The binder covers a patch of serine acetyltransferase from Pseudomonadota that consists mostly of loops, where a tyrosine and several aliphatic side chains lie among charged and polar ones. It is a 112-residue nanobody, numbered sequentially rather than by an antibody scheme. Every structure here, and every gain, loss or tie, is computed rather than measured.

Target sequence: MAPVLLYRFGSITSNFKIYPLGSLFSLLNRLLFGIEISRFCKIGPGLCIPHPMGVIIGANSIGSNCIIFQGVTIGSKEIDFPVIRKLRPTIGNNVVIGAGAKILGGIYIADDTTIGANAVVTRDILEGGFTYVGIPATRLENND

Starting nanobody: EVQLVESGGGLVQAGGSLRLSCVASGIDIEDEALAWYRQPPGNERDWVATIYRESTAYADSVKGRFTVSRDNAKNTLYLQMNSLEPEDTATYYCWDGIANIWGQGTLVTVSS

Structure prediction before any mutation:
Amino acid sequence: MAPVLLYRFGSITSNFKIYPLGSLFSLLNRLLFGIEISRFCKIGPGLCIPHPMGVIIGANSIGSNCIIFQGVTIGSKEIDFPVIRKLRPTIGNNVVIGAGAKILGGIYIADDTTIGANAVVTRDILEGGFTYVGIPATRLENND
Amino acid sequence: EVQLVESGGGLVQAGGSLRLSCVASGIDIEDEALAWYRQPPGNERDWVATIYRESTAYADSVKGRFTVSRDNAKNTLYLQMNSLEPEDTATYYCWDGIANIWGQGTLVTVSS
């Protein structure tokens, strides 16, 4: 995915402390795809962003094989310029984040979690394998 | 090199208690998401408990009996297991969910 590629170039420039080039890659992502990805976020392999419009990724890290739909915001609840890592989310592996969802604060999202469209997640999700929906997000229980 | 090493397993009678330890090296556990899993003989690995900063969560089968905790100064994760039952027999593993590192496991056997 081209936005992820631009992010990875931006991440490389940050690793080598060539920050003006990293900012250029972030600007290109915004202009070309309508997406913002923090160049300091560590993103594992296999990230899929089917519709990048309006996606903002300000997490500390995102694990492997995640799917992030359009209009998703991942970031701190508070202004953290410069970046304050303990105020930003950490996302596990195989997480699916539905369109328009907001994942906010210094929270952890466990592997294999599904976040429903437009859900607002502000609390840790420590047990994976479940779907969370609503505002505020709560675990969707199976019905018989 | 990041390593997690479990200890404290053993044989205990039903109703008894054990405390498992998981010592981390090569990583500071303070901001890690740390979990305990267990694998009963011949079965799949099941989630037991997770701790992240001040938040904890437990599998329904262990709520009220098990307590996960950590000591950041000793870089150690703990699992206090009380009121043990024969179905708690398993190899217990610690896991760092952010670093994706597993320990080698420690065997707990609960006899009736």
């Amino acid at each position: 995915m081209a936005p992820v590629l631009l992010y990875r170039f931006g991440s490389i420039t940050s690793n080598f402390k060539i920050y003006p080039l990293g900012s250029l890659f972030s600007l290109l992502n915004r202009l070309l795809f309508g997406i913002e990805i923090s160049r300091f976020c560590k993103i594992g392999p296999g990230l899929c962003i089917p519709h990048p419009m309006g996606v903002i990724i300000g997490a500390n890290s995102i694990g492997s094989n995640c799917i992030i739909f359009q209009g998703v915001t991942i970031g701190s609840k508070e202004i953290d310029f410069p970046v304050i890592r303990k105020l930003r989310p950490t996302i596990g592996n195989n997480v699916v984040i539905g369109a328009g969802a907001k994942i906010l604060g210094g929270i952890y999202i466990a592997d294999d979690t599904t976040i429903g469209a437009n859900a607002v997640v502000t609390r840790d999700i420590l047990e994976g394998g479940f779907t969370y929906v609503g505002i505020p997000a709560t675990r969707l229980e199976n019905n018989d | 090199e990041v390593q997690l090493v479990e200890s404290g397993g053993g044989l205990v009678q039903a109703g008894g208690s054990l405390r498992l330890s998981c010592v981390a090296s090569g990583i500071d556990i303070e901001d890690e998401a740390l979990a305990w899993y267990r694998q009963p003989p011949g079965n799949e690995r099941d989630w037991v408990a997770t701790i992240y900063r001040e938040s904890t969560a437990y599998a329904d089968s262990v709520k009220g009996r098990f307590t996960v905790s950590r000591d950041n100064a000793k870089n150690t994760l703990y699992l206090q297991m009380n009121s043990l039952e024969p179905e708690d027999t398993a190899t217990y593993y610690c896991w760092d969910g952010i670093a994706n590192i597993w320990g080698q496991g420690t065997l707990v056997t609960v006899s009736s």

At the start, binder A33, Y52 and I98 gather around target Y108, while CDR2 also reaches target K86, G106, D124 and L126. Each variant is made from the template, meaning the best design so far.

## Variant 1: R53L/N100I

Binder R53, in CDR2, hydrogen-bonds to the backbone of target K86 and G106 and rests against K86. N100, in CDR3, grazes target N93. After R53L/N100I, the binder is predicted to bind much more loosely.

No reliable binding mode emerges. Leucine cannot make arginine's side-chain hydrogen bonds, a plausible cause, although the two substitutions are not separated.

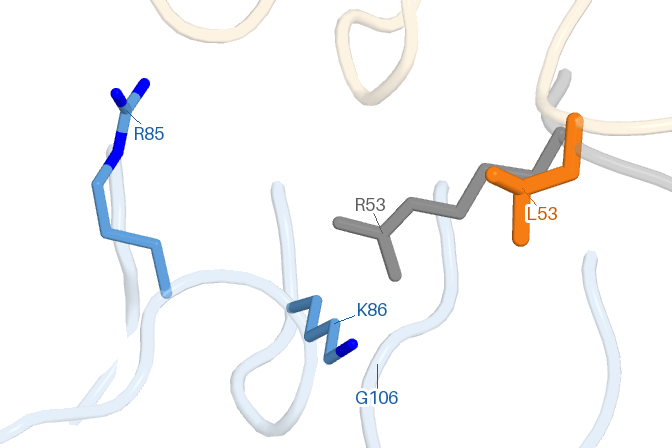
R53L beside target R85, K86 and G106, with the old side chain in gray, the new one in orange and target residues in blue. These views use one predicted model apiece and draw its polar contacts as dashes; the description keeps to bonds found in a majority of the models.

## Variant 2: S55R

Binder S55, in CDR2, sits against target D124 and hydrogen-bonds to it. If S55R is introduced, binding is expected to weaken.

The arginine forms a salt bridge with D124 and a hydrogen bond to the backbone of target G106. These may not repay the cost of confining a long, flexible side chain where serine already fits.

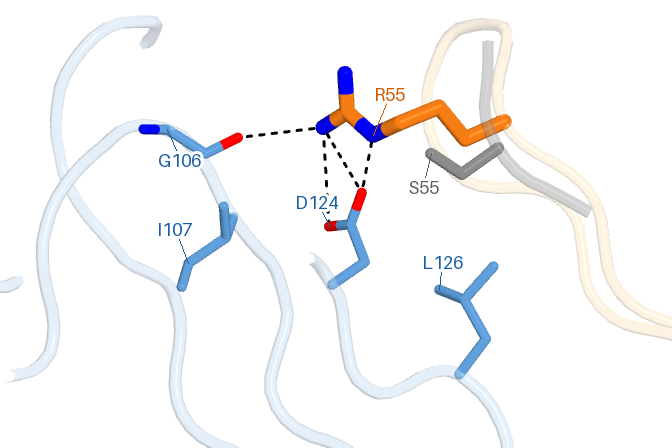
S55R with target G106, I107, D124 and L126.

## Variant 3: Y52L

Binder Y52, in CDR2, lies against target I107 and Y108. When Y52L is introduced, the modelled complex is far weaker.

The binder cannot be placed with confidence. Leucine is hydrophobic but shorter than tyrosine, so it may fail to reach across the same surface.

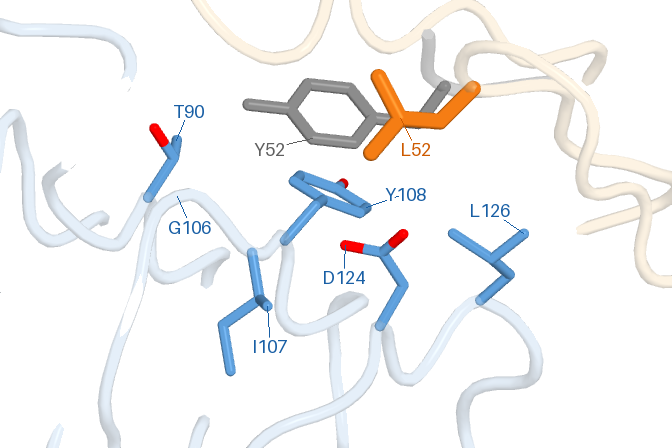
Y52L with target T90, G106, I107, Y108, D124 and L126.

## Variant 4: N100G

This substitution removes the CDR3 side chain that brushes target N93. Judged against the template, the N100G variant's predicted hold is neither firmer nor looser.

The glycine makes no lasting contact, which suggests that the asparagine contributes little. The starting design remains the template.

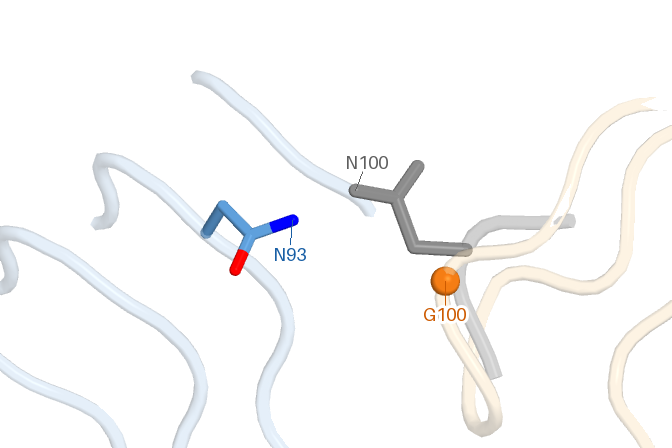
N100G beside target N93.

## Variant 5: T56M/A57L/G97L

In the binder's CDR2, A57 rests on target L126 and T56 skims it. G97, in CDR3, just reaches target Y108. Built from the template, T56M/A57L/G97L is computed to be a much weaker binder.

No dependable pose is found. All three side chains grow, so crowding near L126 or Y108 is plausible, but no single substitution can be blamed.

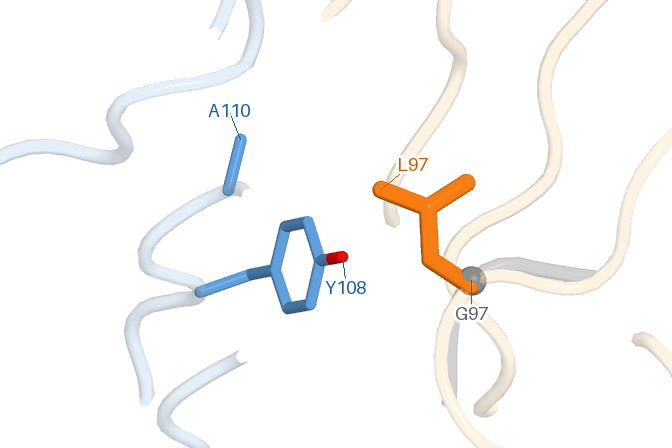
G97L near target Y108 and A110, with the variant laid onto the earlier design's pose.

## Variant 6: G97D/I98V

Binder G97 lightly touches target Y108, and its CDR3 neighbour I98 packs against target T90 and Y108. After G97D/I98V, predicted binding is far looser.

The structure is too uncertain to show contacts. Aspartate adds charge and restricts the backbone, while valine offers less hydrophobic surface, and either could be responsible.

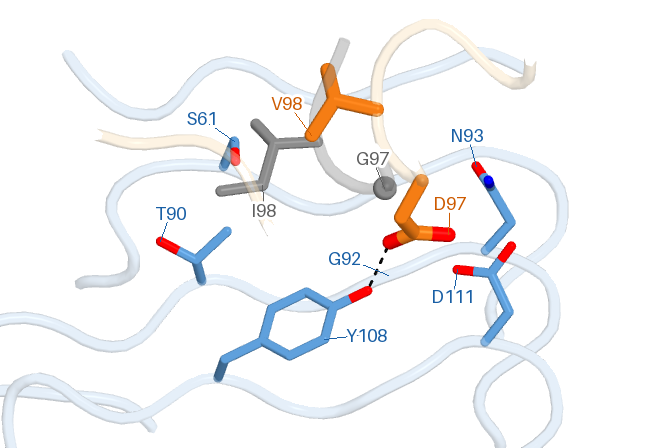
G97D/I98V with target S61, T90, G92, N93, Y108 and D111.

## Variant 7: R53N/N100A

Binder R53 bonds to the target backbone at K86 and G106, while N100 only brushes target N93. If R53N/N100A is introduced, binding is expected to weaken sharply.

There is no trustworthy pose. Since removing the N100 side chain alone is neutral, suspicion falls on position 53, where asparagine, like leucine, lacks arginine's reach and charge.

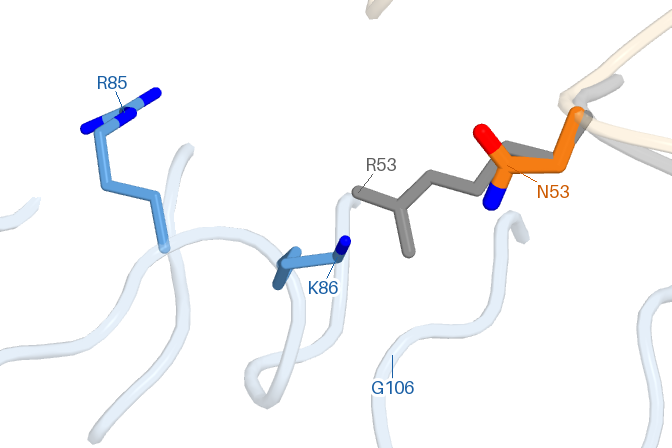
R53N with target R85, K86 and G106.

## Variant 8: S55I

The hydroxyl of binder S55 offers a polar partner to target D124. When S55I is introduced, the computed complex is much weaker.

The binder's placement becomes uncertain. Isoleucine would put branched, nonpolar bulk beside a carboxylate. Together with the milder loss from arginine, this suggests that the position suits a side chain that is both small and polar.

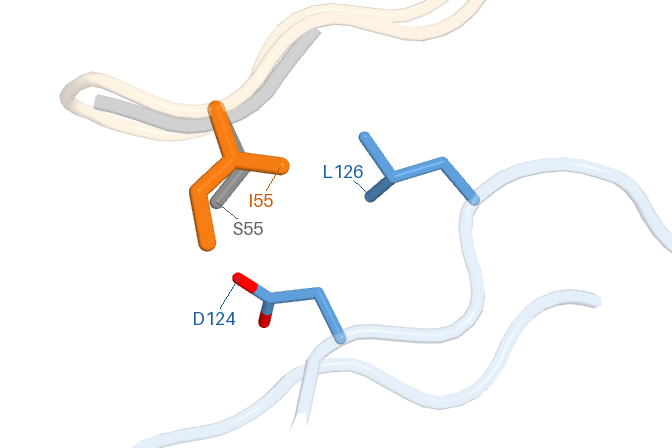
S55I near target D124 and L126, with the variant laid onto the earlier design's pose.

## Variant 9: Y52N

Here a short amide replaces the binder ring that covers target I107 and Y108. Judged against the template, the Y52N variant's predicted hold is far looser.

No convincing complex results. A polar and a nonpolar replacement of similar size both fare poorly, which points to lost reach or packing area.

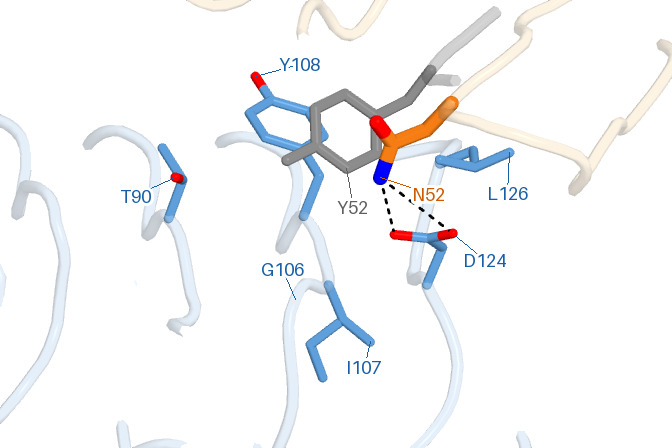
Y52N with target T90, G106, I107, Y108, D124 and L126.

## Variant 10: Y52K/E54D

Binder Y52 contacts target I107 and Y108, whereas E54, also in CDR2, has no consistent partner. Built from the template, Y52K/E54D is predicted to be the stronger binder, and it becomes the new template.

K52 still lies against Y108, and adds a hydrogen bond to the backbone of target G106 and a salt bridge with target D124. D54 stays free of the target. Elsewhere, binder W95 meets Y108, T50 loses its hydrogen bond to target L126, R53 lets go of target K86, and binder D60 approaches the like charge of target E127.

Lysine's long stem and charged tip appear to serve both the nonpolar and the acidic parts of this site, although its effect is not isolated from E54D.

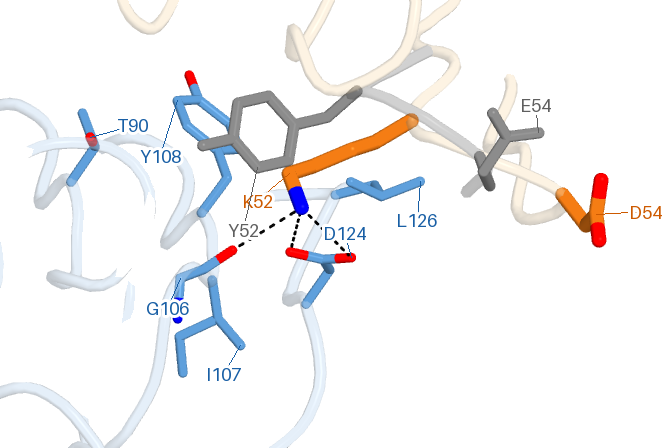
Y52K/E54D with target T90, G106, I107, Y108, D124 and L126.

## Variant 11: A33P/W95N/G97P

Binder A33 (CDR1) and W95 (CDR3) both lean on target Y108, and G97 grazes target T90 and Y108. After A33P/W95N/G97P, the binder is predicted to bind about as before, so the template stays.

Both prolines pack against Y108, N95 loses contact, and binder D31 gains a salt bridge with target K86. These gains may offset the missing tryptophan.

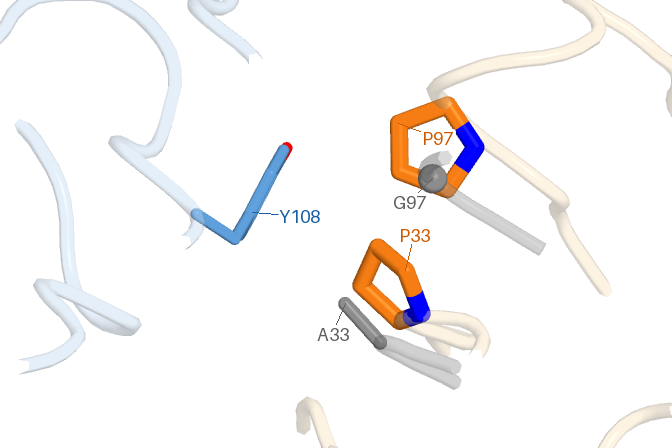
A33P and G97P beside target Y108.

## Variant 12: E30D/E32G/N100G

In the binder's CDR1, E32 brushes target K86. Neither E30 nor CDR3's N100 has a stable contact in this template. If E30D/E32G/N100G is introduced, binding is expected to improve, and all three substitutions are carried forward.

The G100 backbone hydrogen-bonds to target K42, while D30 and G32 make no lasting contact. Binder D31 settles against target K86, and framework Y37 packs and hydrogen-bonds with target D111. Binder T50 and I98 lose their packing on target L126 and T90, respectively.

The glycines may let the loops settle differently. N100G alone is neutral in the starting design, so the gain probably depends on its companions or on the changed template.

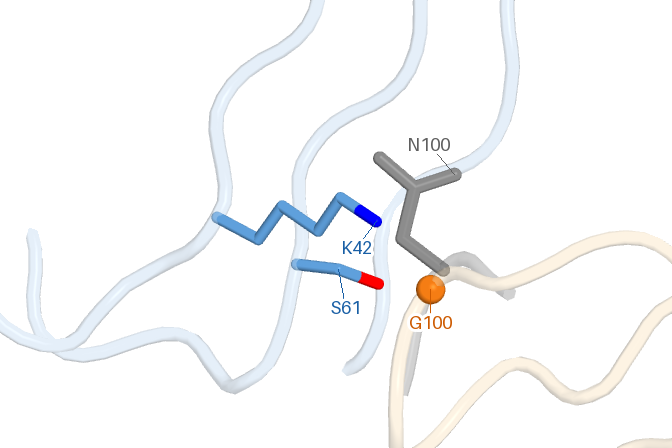
N100G near target K42 and S61, with the old binder laid onto the new pose.

## Variant 13: L34N

Binder L34, in CDR1, has no persistent contact with the target. When L34N is introduced, the modelled complex is tighter, and this variant becomes the template.

N34 does not engage the target either, so contacts do not explain the gain. An indirect effect on the shape of CDR1 is possible.

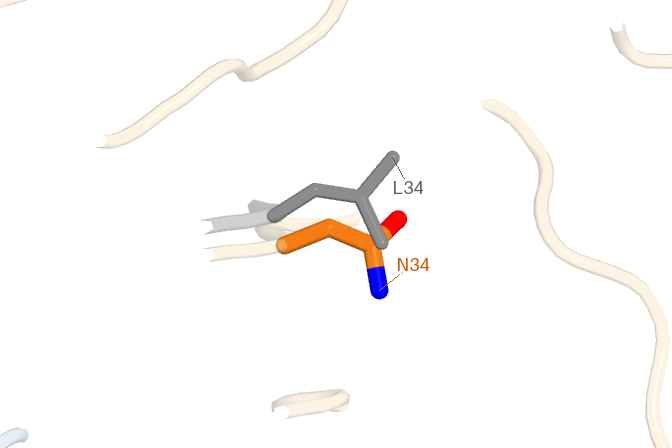
L34N, with no target residue close enough to be drawn.

## Variant 14: I98Y/G100W

In the current template, binder I98 rests on target N60 and R85, and G100 only skims target K42 and S61. Judged against that template, the I98Y/G100W variant's predicted hold is much looser.

Y98 packs against target R85 and K86, with a backbone hydrogen bond to R85, and W100 spreads over target S61, G63, I91, G92 and N93. Binder A99 gains a backbone hydrogen bond to K42, while Y37 loses its packing on target D111. These contacts hardly account for so large a loss, though the bulky rings may strain CDR3.

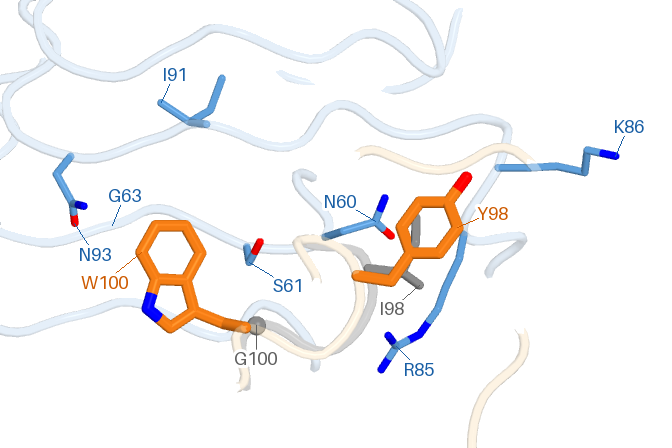
I98Y/G100W with target N60, S61, G63, R85, K86, I91 and N93.

## Variant 15: K52R

Binder K52 lies along target I107 and Y108, hydrogen-bonds to the G106 backbone and pairs with D124. Built from the template, K52R is computed to be a far weaker binder and is not kept.

Arginine preserves the hydrogen bond and salt bridge but leaves I107 and Y108 for target L126. In CDR3, G97 loses its backbone hydrogen bond to target S61 and I98 leaves target R85, while I98 and A99 gain backbone bonds to target N60 and K42, respectively. Length and charge thus seem insufficient without packing on Y108.

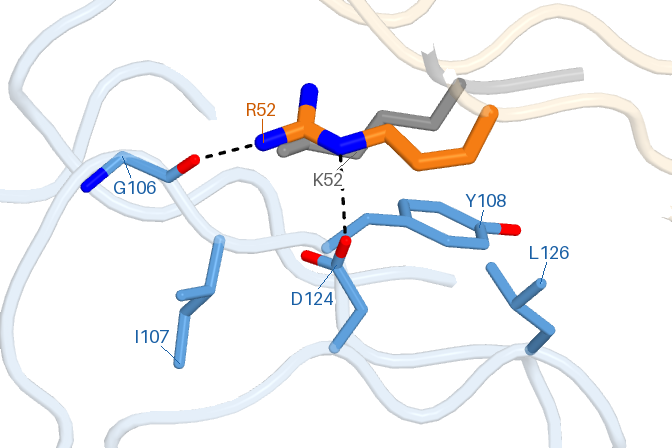
K52R with target G106, I107, Y108, D124 and L126.

## The resulting design

The best design is variant 13, which carries E30D/E32G/L34N/Y52K/E54D/N100G. It is predicted to bind far better than the start, and its interface is modelled with confidence.

Final nanobody: EVQLVESGGGLVQAGGSLRLSCVASGIDIDDGANAWYRQPPGNERDWVATIKRDSTAYADSVKGRFTVSRDNAKNTLYLQMNSLEPEDTATYYCWDGIAGIWGQGTLVTVSS

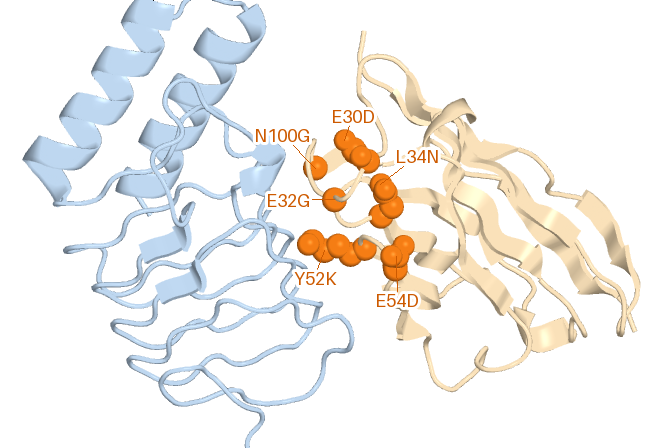
The whole final complex, with the target in pale blue, the binder in pale orange and side chains that differ from the start as orange spheres.

## What the target wants

The predictions favor a binder that surrounds target Y108, here with A33, T50, K52 and W95. At binder position 52 they favor lysine, which packs on target I107 and Y108 while reaching G106 and D124. Around this core, binder Y37 hydrogen-bonds to target D111, the small A57 rests on target L126, and K63 pairs with target E127. In CDR3, the G97 backbone bonds to target S61, and the aliphatic I98 covers target N60 and R85.

They also favor a small polar residue at binder position 55, asparagine at 34, and glycines at 32 and 100 together with D30. They disfavor leucine, asparagine or arginine at 52, and arginine or isoleucine at 55. Combinations that shorten R53 in the starting design, enlarge 56, 57 and 97 together, pair D97 with V98, or put aromatic rings at both 98 and 100 also fare poorly. Extra contacts alone do not guarantee tighter predicted binding.